Binder notes: a two-helix minibinder on a TetR-family regulator

One arginine stands out on this target site: a long, positively charged side chain near the end of a helix otherwise lined with small alanines. The target is a TetR family transcriptional regulator from Bacteria, a family best known for switching genes off by binding DNA. The binder is a 64-residue minibinder with two helices. All structures and binding outcomes here are computed from predicted interface scores, and none has been measured.

Target sequence: MRELAIELTEAKESADEPKRRGNRTTRIPEIVEAAINVLAQYGNAGFALRRVASDVGIHLATLQHYFPTREDLLRAASETVATRYLTLYESVVDDDDLSPEARLDAIADIAFDELVKRGTHIAPFCLEVWSMAEREEFARELVASFNRRFQETFVRLLAKINRSLTPRECALRGRLLYSHLAGLIVLVRPAHGASSDDETLRAATKAVWRALSCASE
Starting binder sequence: GMTNLERAFRKAERLLEEVPKYEREAREMEERGASEEELKRLERDFLKRFERDLDKMTEEARRE

The predicted pose of the binder on its target:
Amino acid sequence: MRELAIELTEAKESADEPKRRGNRTTRIPEIVEAAINVLAQYGNAGFALRRVASDVGIHLATLQHYFPTREDLLRAASETVATRYLTLYESVVDDDDLSPEARLDAIADIAFDELVKRGTHIAPFCLEVWSMAEREEFARELVASFNRRFQETFVRLLAKINRSLTPRECALRGRLLYSHLAGLIVLVRPAHGASSDDETLRAATKAVWRALSCASE
Amino acid sequence: GMTNLERAFRKAERLLEEVPKYEREAREMEERGASEEELKRLERDFLKRFERDLDKMTEEARRE
């Protein structure tokens, strides 16, 4: 997370190109954002550096100066998406204006709001990265890291909700909560027509998460 | 631990019994030609009650 953000910020800007203010600082975020969109929209099979360069409006060689390989760009895109959601969830977990239980509800709301939104990229993006993890070592490492970091966020919140839990029990229940969230990412999509089912599933999810979190050991 | 978790899920199960009641009411309203706004109002009212009852369930689970 911080390592990727630092890397994007500190990427060598001026040594190999004419000096212009903001060229590297605007170029790298544009390339990464285009990569996220391409992966979400066209999948891994449609993800090509040439497509990303075209969408940004730069030559392929220029893109490859920043991201020499497809793997480099996929790693940057994946870390950027994970960082956005980890930061959002962590800000909720640390929001002292809400009770710990209300923070748990808010995490469920963030997840559902994102998953039911038309034009959302989160679910298709996650599915592509999870699929790559079955065959590619770099993706397996990324997914393992993301899974651990998201689970730790739930574990920290559980410890605030329920002081009776041992660290081992917090870890187990945090894994259960994250497993449920991952299942929602797989299964929940924007609906056409009568879609009240998503709102009742949201309510039911909150009930299940509260029961799992509040029960003593 | 497992016994307490079972009790907490039983409380959640009782709360969830309100979901099919809401779904039936919404379906009956839709069949009678209720407007989109009327259905949204029913949903908002249900969710507000559900959130209140969720807090009550959580408080009860803590006392046990």

The arginine is R210 of the target. Around it run the target's A203, A204, A207 and A211, with L212, C214 and A215 beyond, and acidic residues E101, D197 and E199 nearer the edges. In the starting design, binder residues L5, F9, L16, F50 and L54 cover the alanines and L212. D55 forms a salt bridge with R210, T58 a hydrogen bond with it, and R62 a salt bridge with E101. Each round changes the reference, meaning the best design so far.

Round 1 makes two substitutions, L5P on helix 1 and L54D on helix 2, and is predicted to weaken binding. The reference stays. L5 rests against the target's L212 and A215, and L54 lies over K206, A207 and R210. The model places neither new side chain reliably, so their contacts can't be read. A likely problem is that aspartate's charged, shorter side chain gives A207 none of leucine's greasy cover.

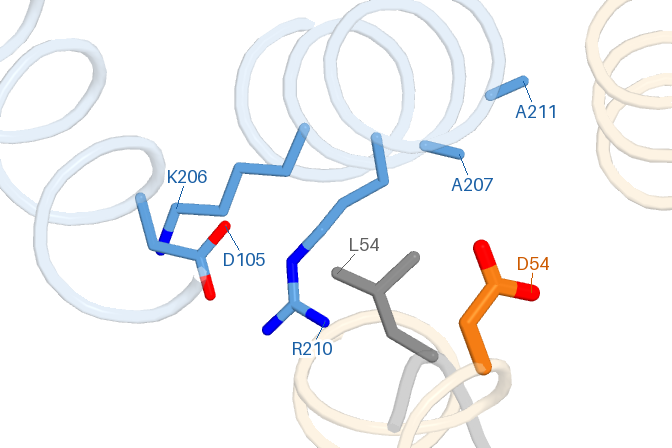
L54D, with the variant laid onto the earlier design's pose, near the target's D105, K206, A207, R210 and A211 (old side chain gray, new one orange, target blue). In every panel, a dashed line is a polar contact in that particular model; a bond that most other predictions lack is treated as absent in the text.

Round 2 pairs L15I with Y22G, both on helix 1. Predicted binding stays about the same, and the reference is kept. L15 only grazes A207, while Y22 lies against T200; neither replacement holds a lasting contact. A8 loses A215, E43 loses E199, and E23 no longer sits near the like-charged D197. A61 gains a contact with C214. Removing the ring at 22 therefore costs little here, perhaps because Y22 reached only one target residue.

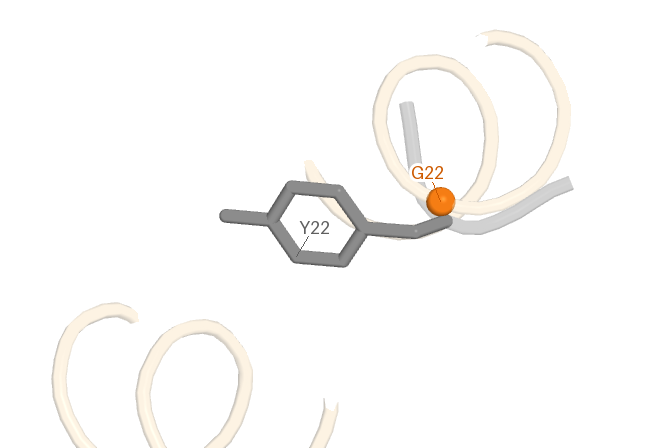
Y22G, with the old binder laid onto the new pose; no target residue is close enough to be drawn.

Round 3 combines V19I and E30K on helix 1. The pair is predicted to strengthen binding and becomes the reference. V19 touches only T200, whereas I19 reaches both T200 and A204. Position 30 has no steady target contact before or after. The slightly larger, still greasy isoleucine probably covers the surface better, though E30K can't be ruled out as a contributor. The gain comes despite losing the backbone hydrogen bond between G1 and E217 and the contact of L16 with A207.

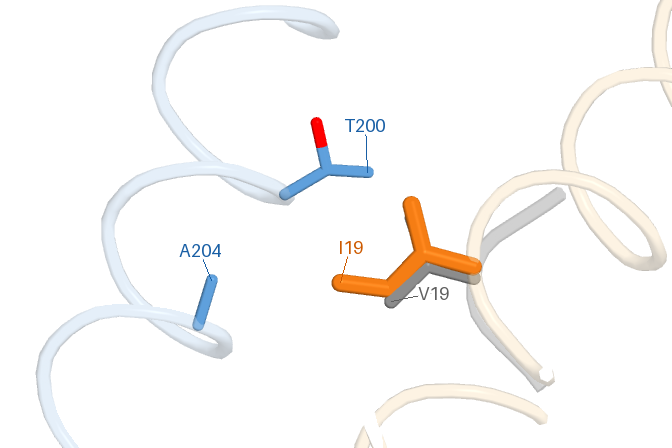
V19I beside the target's T200 and A204.

Round 4 brings N4P at the start of helix 1, R32Q near its end, and R62K near the end of helix 2. Together they are predicted to boost binding, and all three are carried forward. P4 stays against S216, as N4 did, and position 32 makes no steady contact either way. K62 keeps the salt bridge with E101 and adds a contact with C214. Lysine presumably works here because it keeps the positive charge facing E101, but no single edit can be credited.

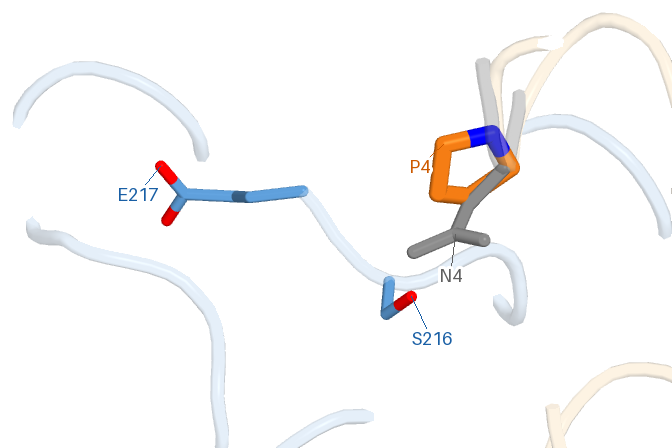
N4P beside the target's S216 and E217.

Round 5 tries F9I and I19F on helix 1 with K62H on helix 2. The combination is predicted to diminish binding by a wide margin, so the reference stands. F9 covers V208, A211 and L212; I19 touches T200 and A204; K62 pairs with E101 and meets C214. None of the three replacements has a reliable modelled position. Phenylalanine may simply be too bulky at 19, where the smaller isoleucine fits against T200 and A204.

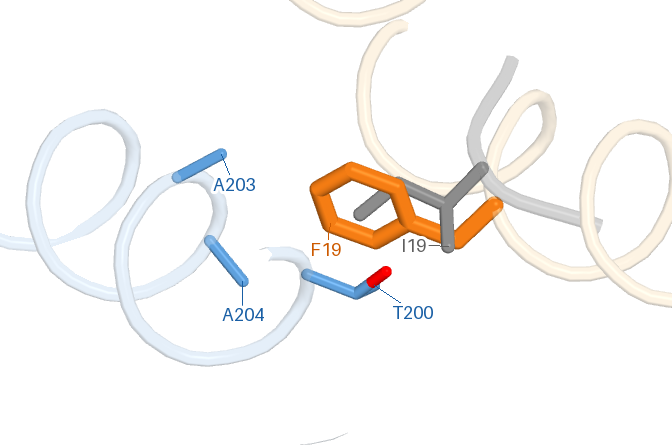
I19F beside the target's T200, A203 and A204.

Round 6 introduces E23Y on helix 1, with T58K and K62F on helix 2. It is predicted to weaken binding severely, and the reference is unchanged. E23 lies near D197, an unfavorable pairing of like charges. T58 hydrogen-bonds to R210 and also touches C214, while K62 holds E101. The new side chains can't be placed with confidence. At 58, lysine would bring a positive charge towards the positive R210, which probably hurts, though its share of the loss is unknown.

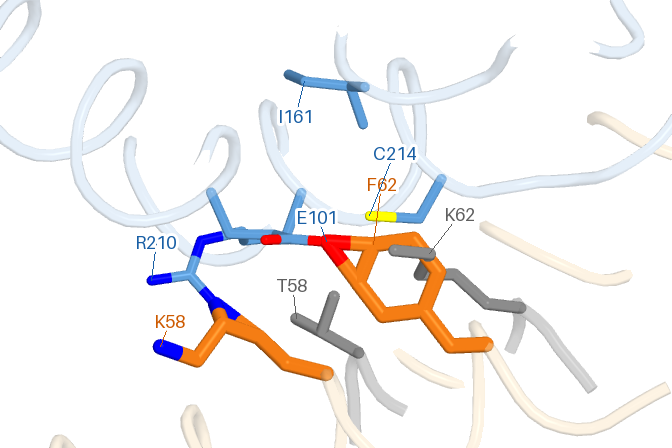
T58K and K62F near the target's E101, I161, R210 and C214.

Round 7 carries L5V and L16Y on helix 1 and L47K on helix 2. Binding is predicted to diminish greatly, and nothing is carried forward. V5 keeps A215 but loses L212, plausibly because valine is smaller than leucine. Y16 has only light contacts with A204, A207 and V208, where L16 sat firmly on A204. K47 gains a salt bridge with E199, and E23 gains contact and a hydrogen bond with T200, but E43 now sits close to the like-charged E199. The new polar links do not offset the overall loss.

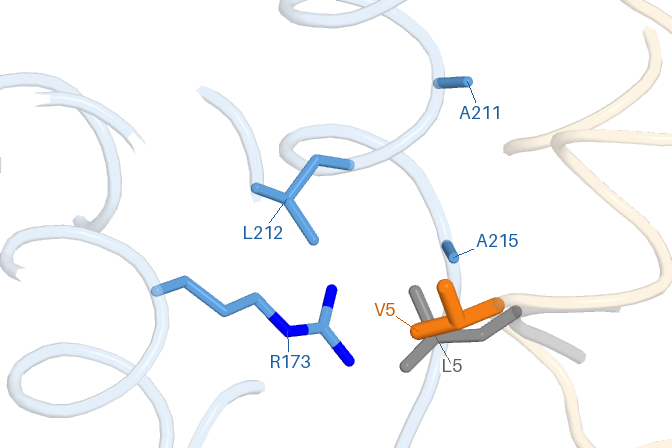
L5V near the target's R173, A211, L212 and A215.

Round 8 sets E43K and A61I into helix 2. The pair is predicted to strengthen binding by a large step and becomes the reference. K43 makes only light contact with S196 and E199, where E43 had rested on E199. I61 covers A211, C214 and A215, while A61 had only brushed C214. Isoleucine's extra greasy bulk is a likely source of the gain, but E43K came with it and the two were never separated. M57 also reaches A207, and the side chain of K62 hydrogen-bonds to the backbone of I161.

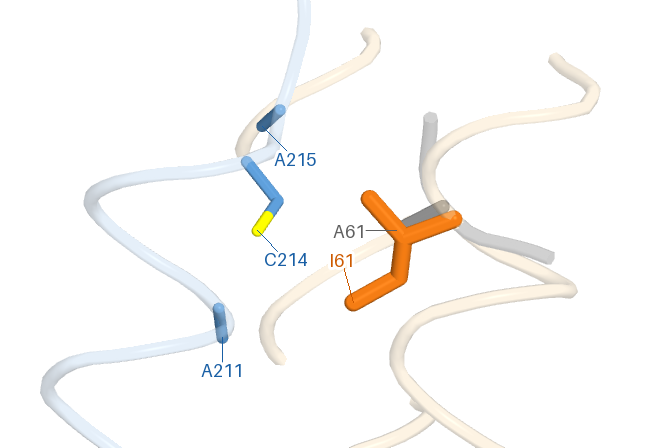
A61I beside the target's A211, C214 and A215.

Round 9 changes two helix 1 positions, P4E and E23M. The result is predicted to weaken binding by a large amount, and the reference holds. P4 rests on S216 and E217; E4 keeps S216 but loses E217, probably in part because two acids repel. M23 only lightly touches D197 and T200. Replacing E23 removes its like-charge clash with D197, yet that brings no visible benefit in this pairing.

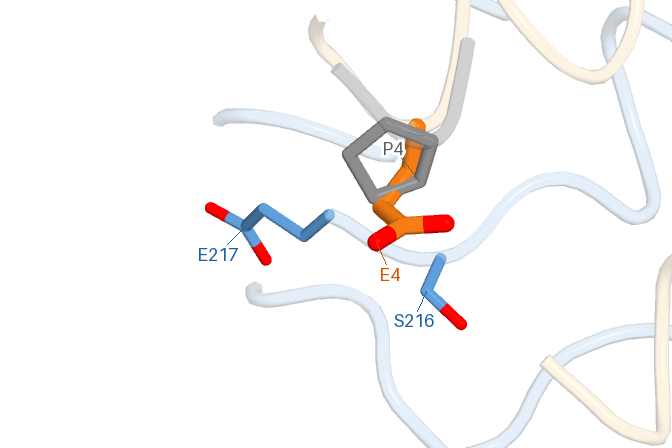
P4E beside the target's S216 and E217.

Round 10 joins E17D on helix 1 to L47F on helix 2. It is predicted to boost binding, and both substitutions enter the reference. Position 17 has no steady target contact with either residue. L47 only skims E199 and A203, but F47 rests firmly on both and on T200. The larger aromatic ring probably provides that extra cover. E23 also gains a hydrogen bond with T200, while P4 loses E217 and F50 loses A207.

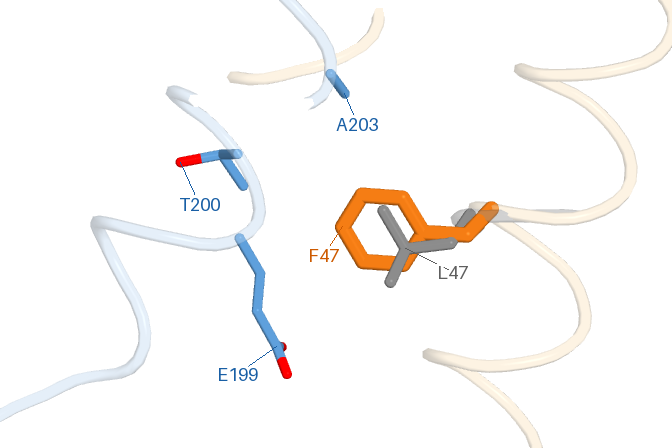
L47F beside the target's E199, T200 and A203.

Round 11 tests P4Q and F9I, both on helix 1. Predicted binding weakens, and the reference stays in place. Q4 still touches S216. F9 covers V208, A211 and L212, but I9 makes only slight contact with A211, as might be expected when a smaller side chain replaces a broad ring. G1 regains its backbone hydrogen bond with E217, while K62 loses its bond to the backbone of I161.

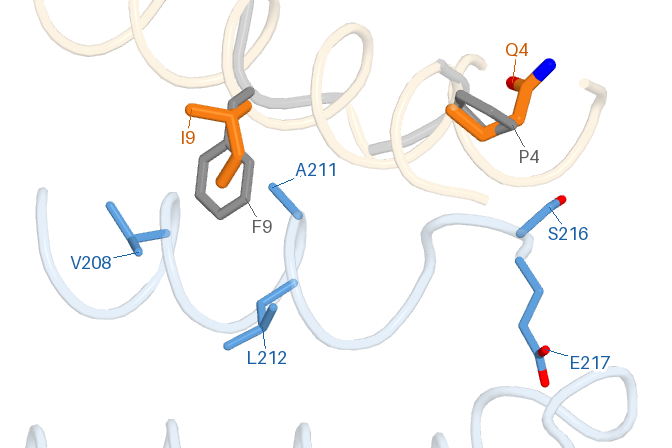
P4Q and F9I near the target's V208, A211, L212, S216 and E217.

Round 12 puts in I19Y on helix 1, with L54W and I61M on helix 2. This trio is predicted to diminish binding heavily, and the reference is retained. The residues replaced cover much of the site: I19 on T200 and A204, L54 on K206, A207 and R210, and I61 on A211, C214 and A215. No replacement settles into a trustworthy position. Tyrosine and tryptophan are probably too large for the places they take, but the round can't say which edit costs most.

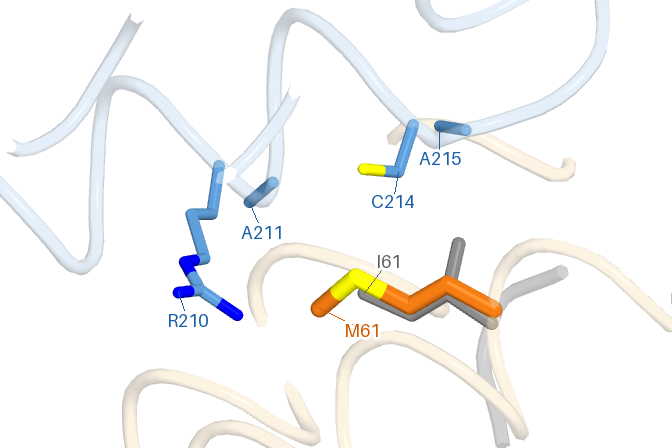
I61M near the target's R210, A211, C214 and A215.

Round 13 matches E23T on helix 1 with L54W on helix 2. The change is predicted to weaken binding by a wide margin, and the reference remains. W54 can be placed this time: it touches D105, K206 and R210 but gives up A207, perhaps because the bulky ring system fits poorly there. T23 makes only faint contact with T200 and loses E23's hydrogen bond to it. P4 gains E217, and K62 loses its bond to the backbone of I161.

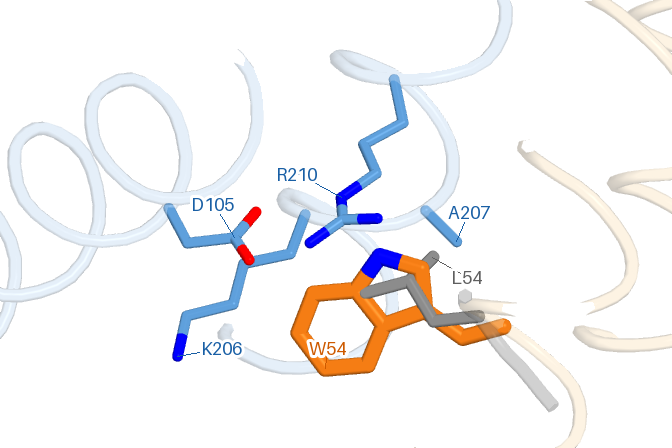
L54W near the target's D105, K206, A207 and R210.

Round 14 alters helix 1 twice, with A8V and Y22K. Binding is predicted to fall sharply, and the reference carries on. V8 keeps A211 and adds A215. K22 loses the contact with T200, and K62 loses C214. These contacts don't explain so large a drop, especially since Y22G lost the same T200 contact at little predicted cost in an earlier reference.

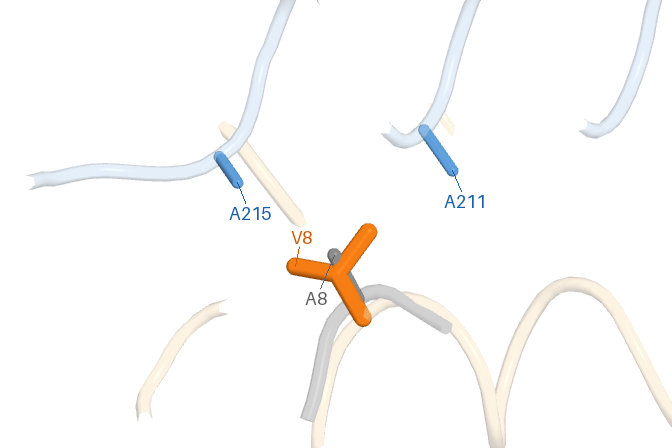
A8V beside the target's A211 and A215.

Round 15 replaces two helix 2 residues, L54I and K62F. Predicted binding is essentially level, and the reference is kept. I54 holds K206, A207 and R210 just as L54 does, a sensible result for greasy side chains of equal size. F62 loses the salt bridge with E101 and the bond to the backbone of I161, but still touches E101 and C214. Elsewhere, P4 gains E217 and F50 gains A207, while F9 loses V208, I61 loses A211 and E23 loses its hydrogen bond with T200.

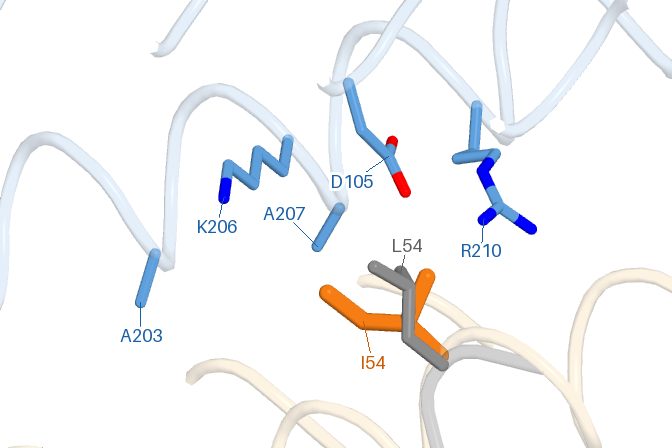
L54I near the target's D105, A203, K206, A207 and R210.

Round 16 applies L16Y and E23N on helix 1 and F50L on helix 2. The set is predicted to diminish binding strongly, and the reference does not change. Y16 still touches A204, N23 still hydrogen-bonds to T200, and L50 still meets A203. L5 gains A215, and I19 and F46 gain A203, but Y22 and F47 both lose T200. With so many contacts kept, the modelled interface doesn't account for the size of the loss.

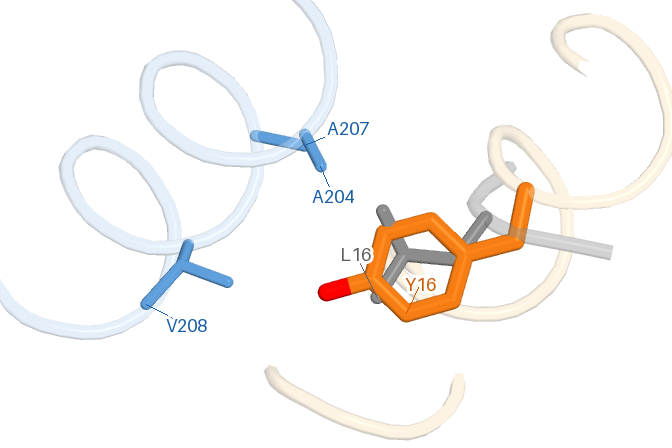
L16Y near the target's A204, A207 and V208.

The best design overall is the reference set in round 10, predicted to bind far more strongly than the starting design. It differs from the start by N4P, E17D, V19I, E30K, R32Q, E43K, L47F, A61I and R62K.

Final binder sequence: GMTPLERAFRKAERLLDEIPKYEREAREMKEQGASEEELKRLKRDFFKRFERDLDKMTEEIKRE

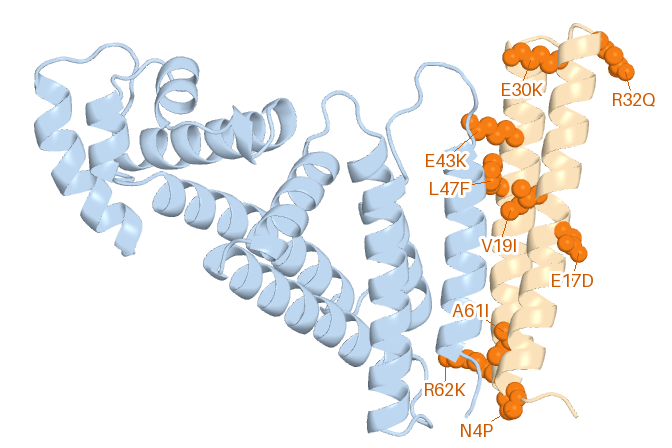
The whole final complex, with the target pale blue, the binder pale orange and the side chains that differ from the start shown as orange spheres.

What this target wants, above all, is close greasy cover over its alanines. The predictions favor isoleucine at binder position 19, against T200 and A204; the larger F and Y appeared only in much weaker sets. At 54, leucine or isoleucine suits K206, A207 and R210, while aspartate and tryptophan came with losses. Phenylalanine at 9 and 47 and isoleucine at 61 give broad contact, and L5 and L16 are best left alone, though their replacements were always tested in company.

Charge matters around that cover. D55 and T58 both engage R210, so a positive side chain at 58 looks risky. Lysine at 43 forms a salt bridge with E199 in the final model, and lysine at 62 pairs with E101. The latter seems helpful rather than essential, since K62F held level alongside L54I. Proline at 4 is favored over glutamate or glutamine, again only from combined edits. E23 is the puzzle: it sits near the like-charged D197, yet every set replacing it was predicted to be far weaker. Keeping it is the cautious choice, not a proven rule.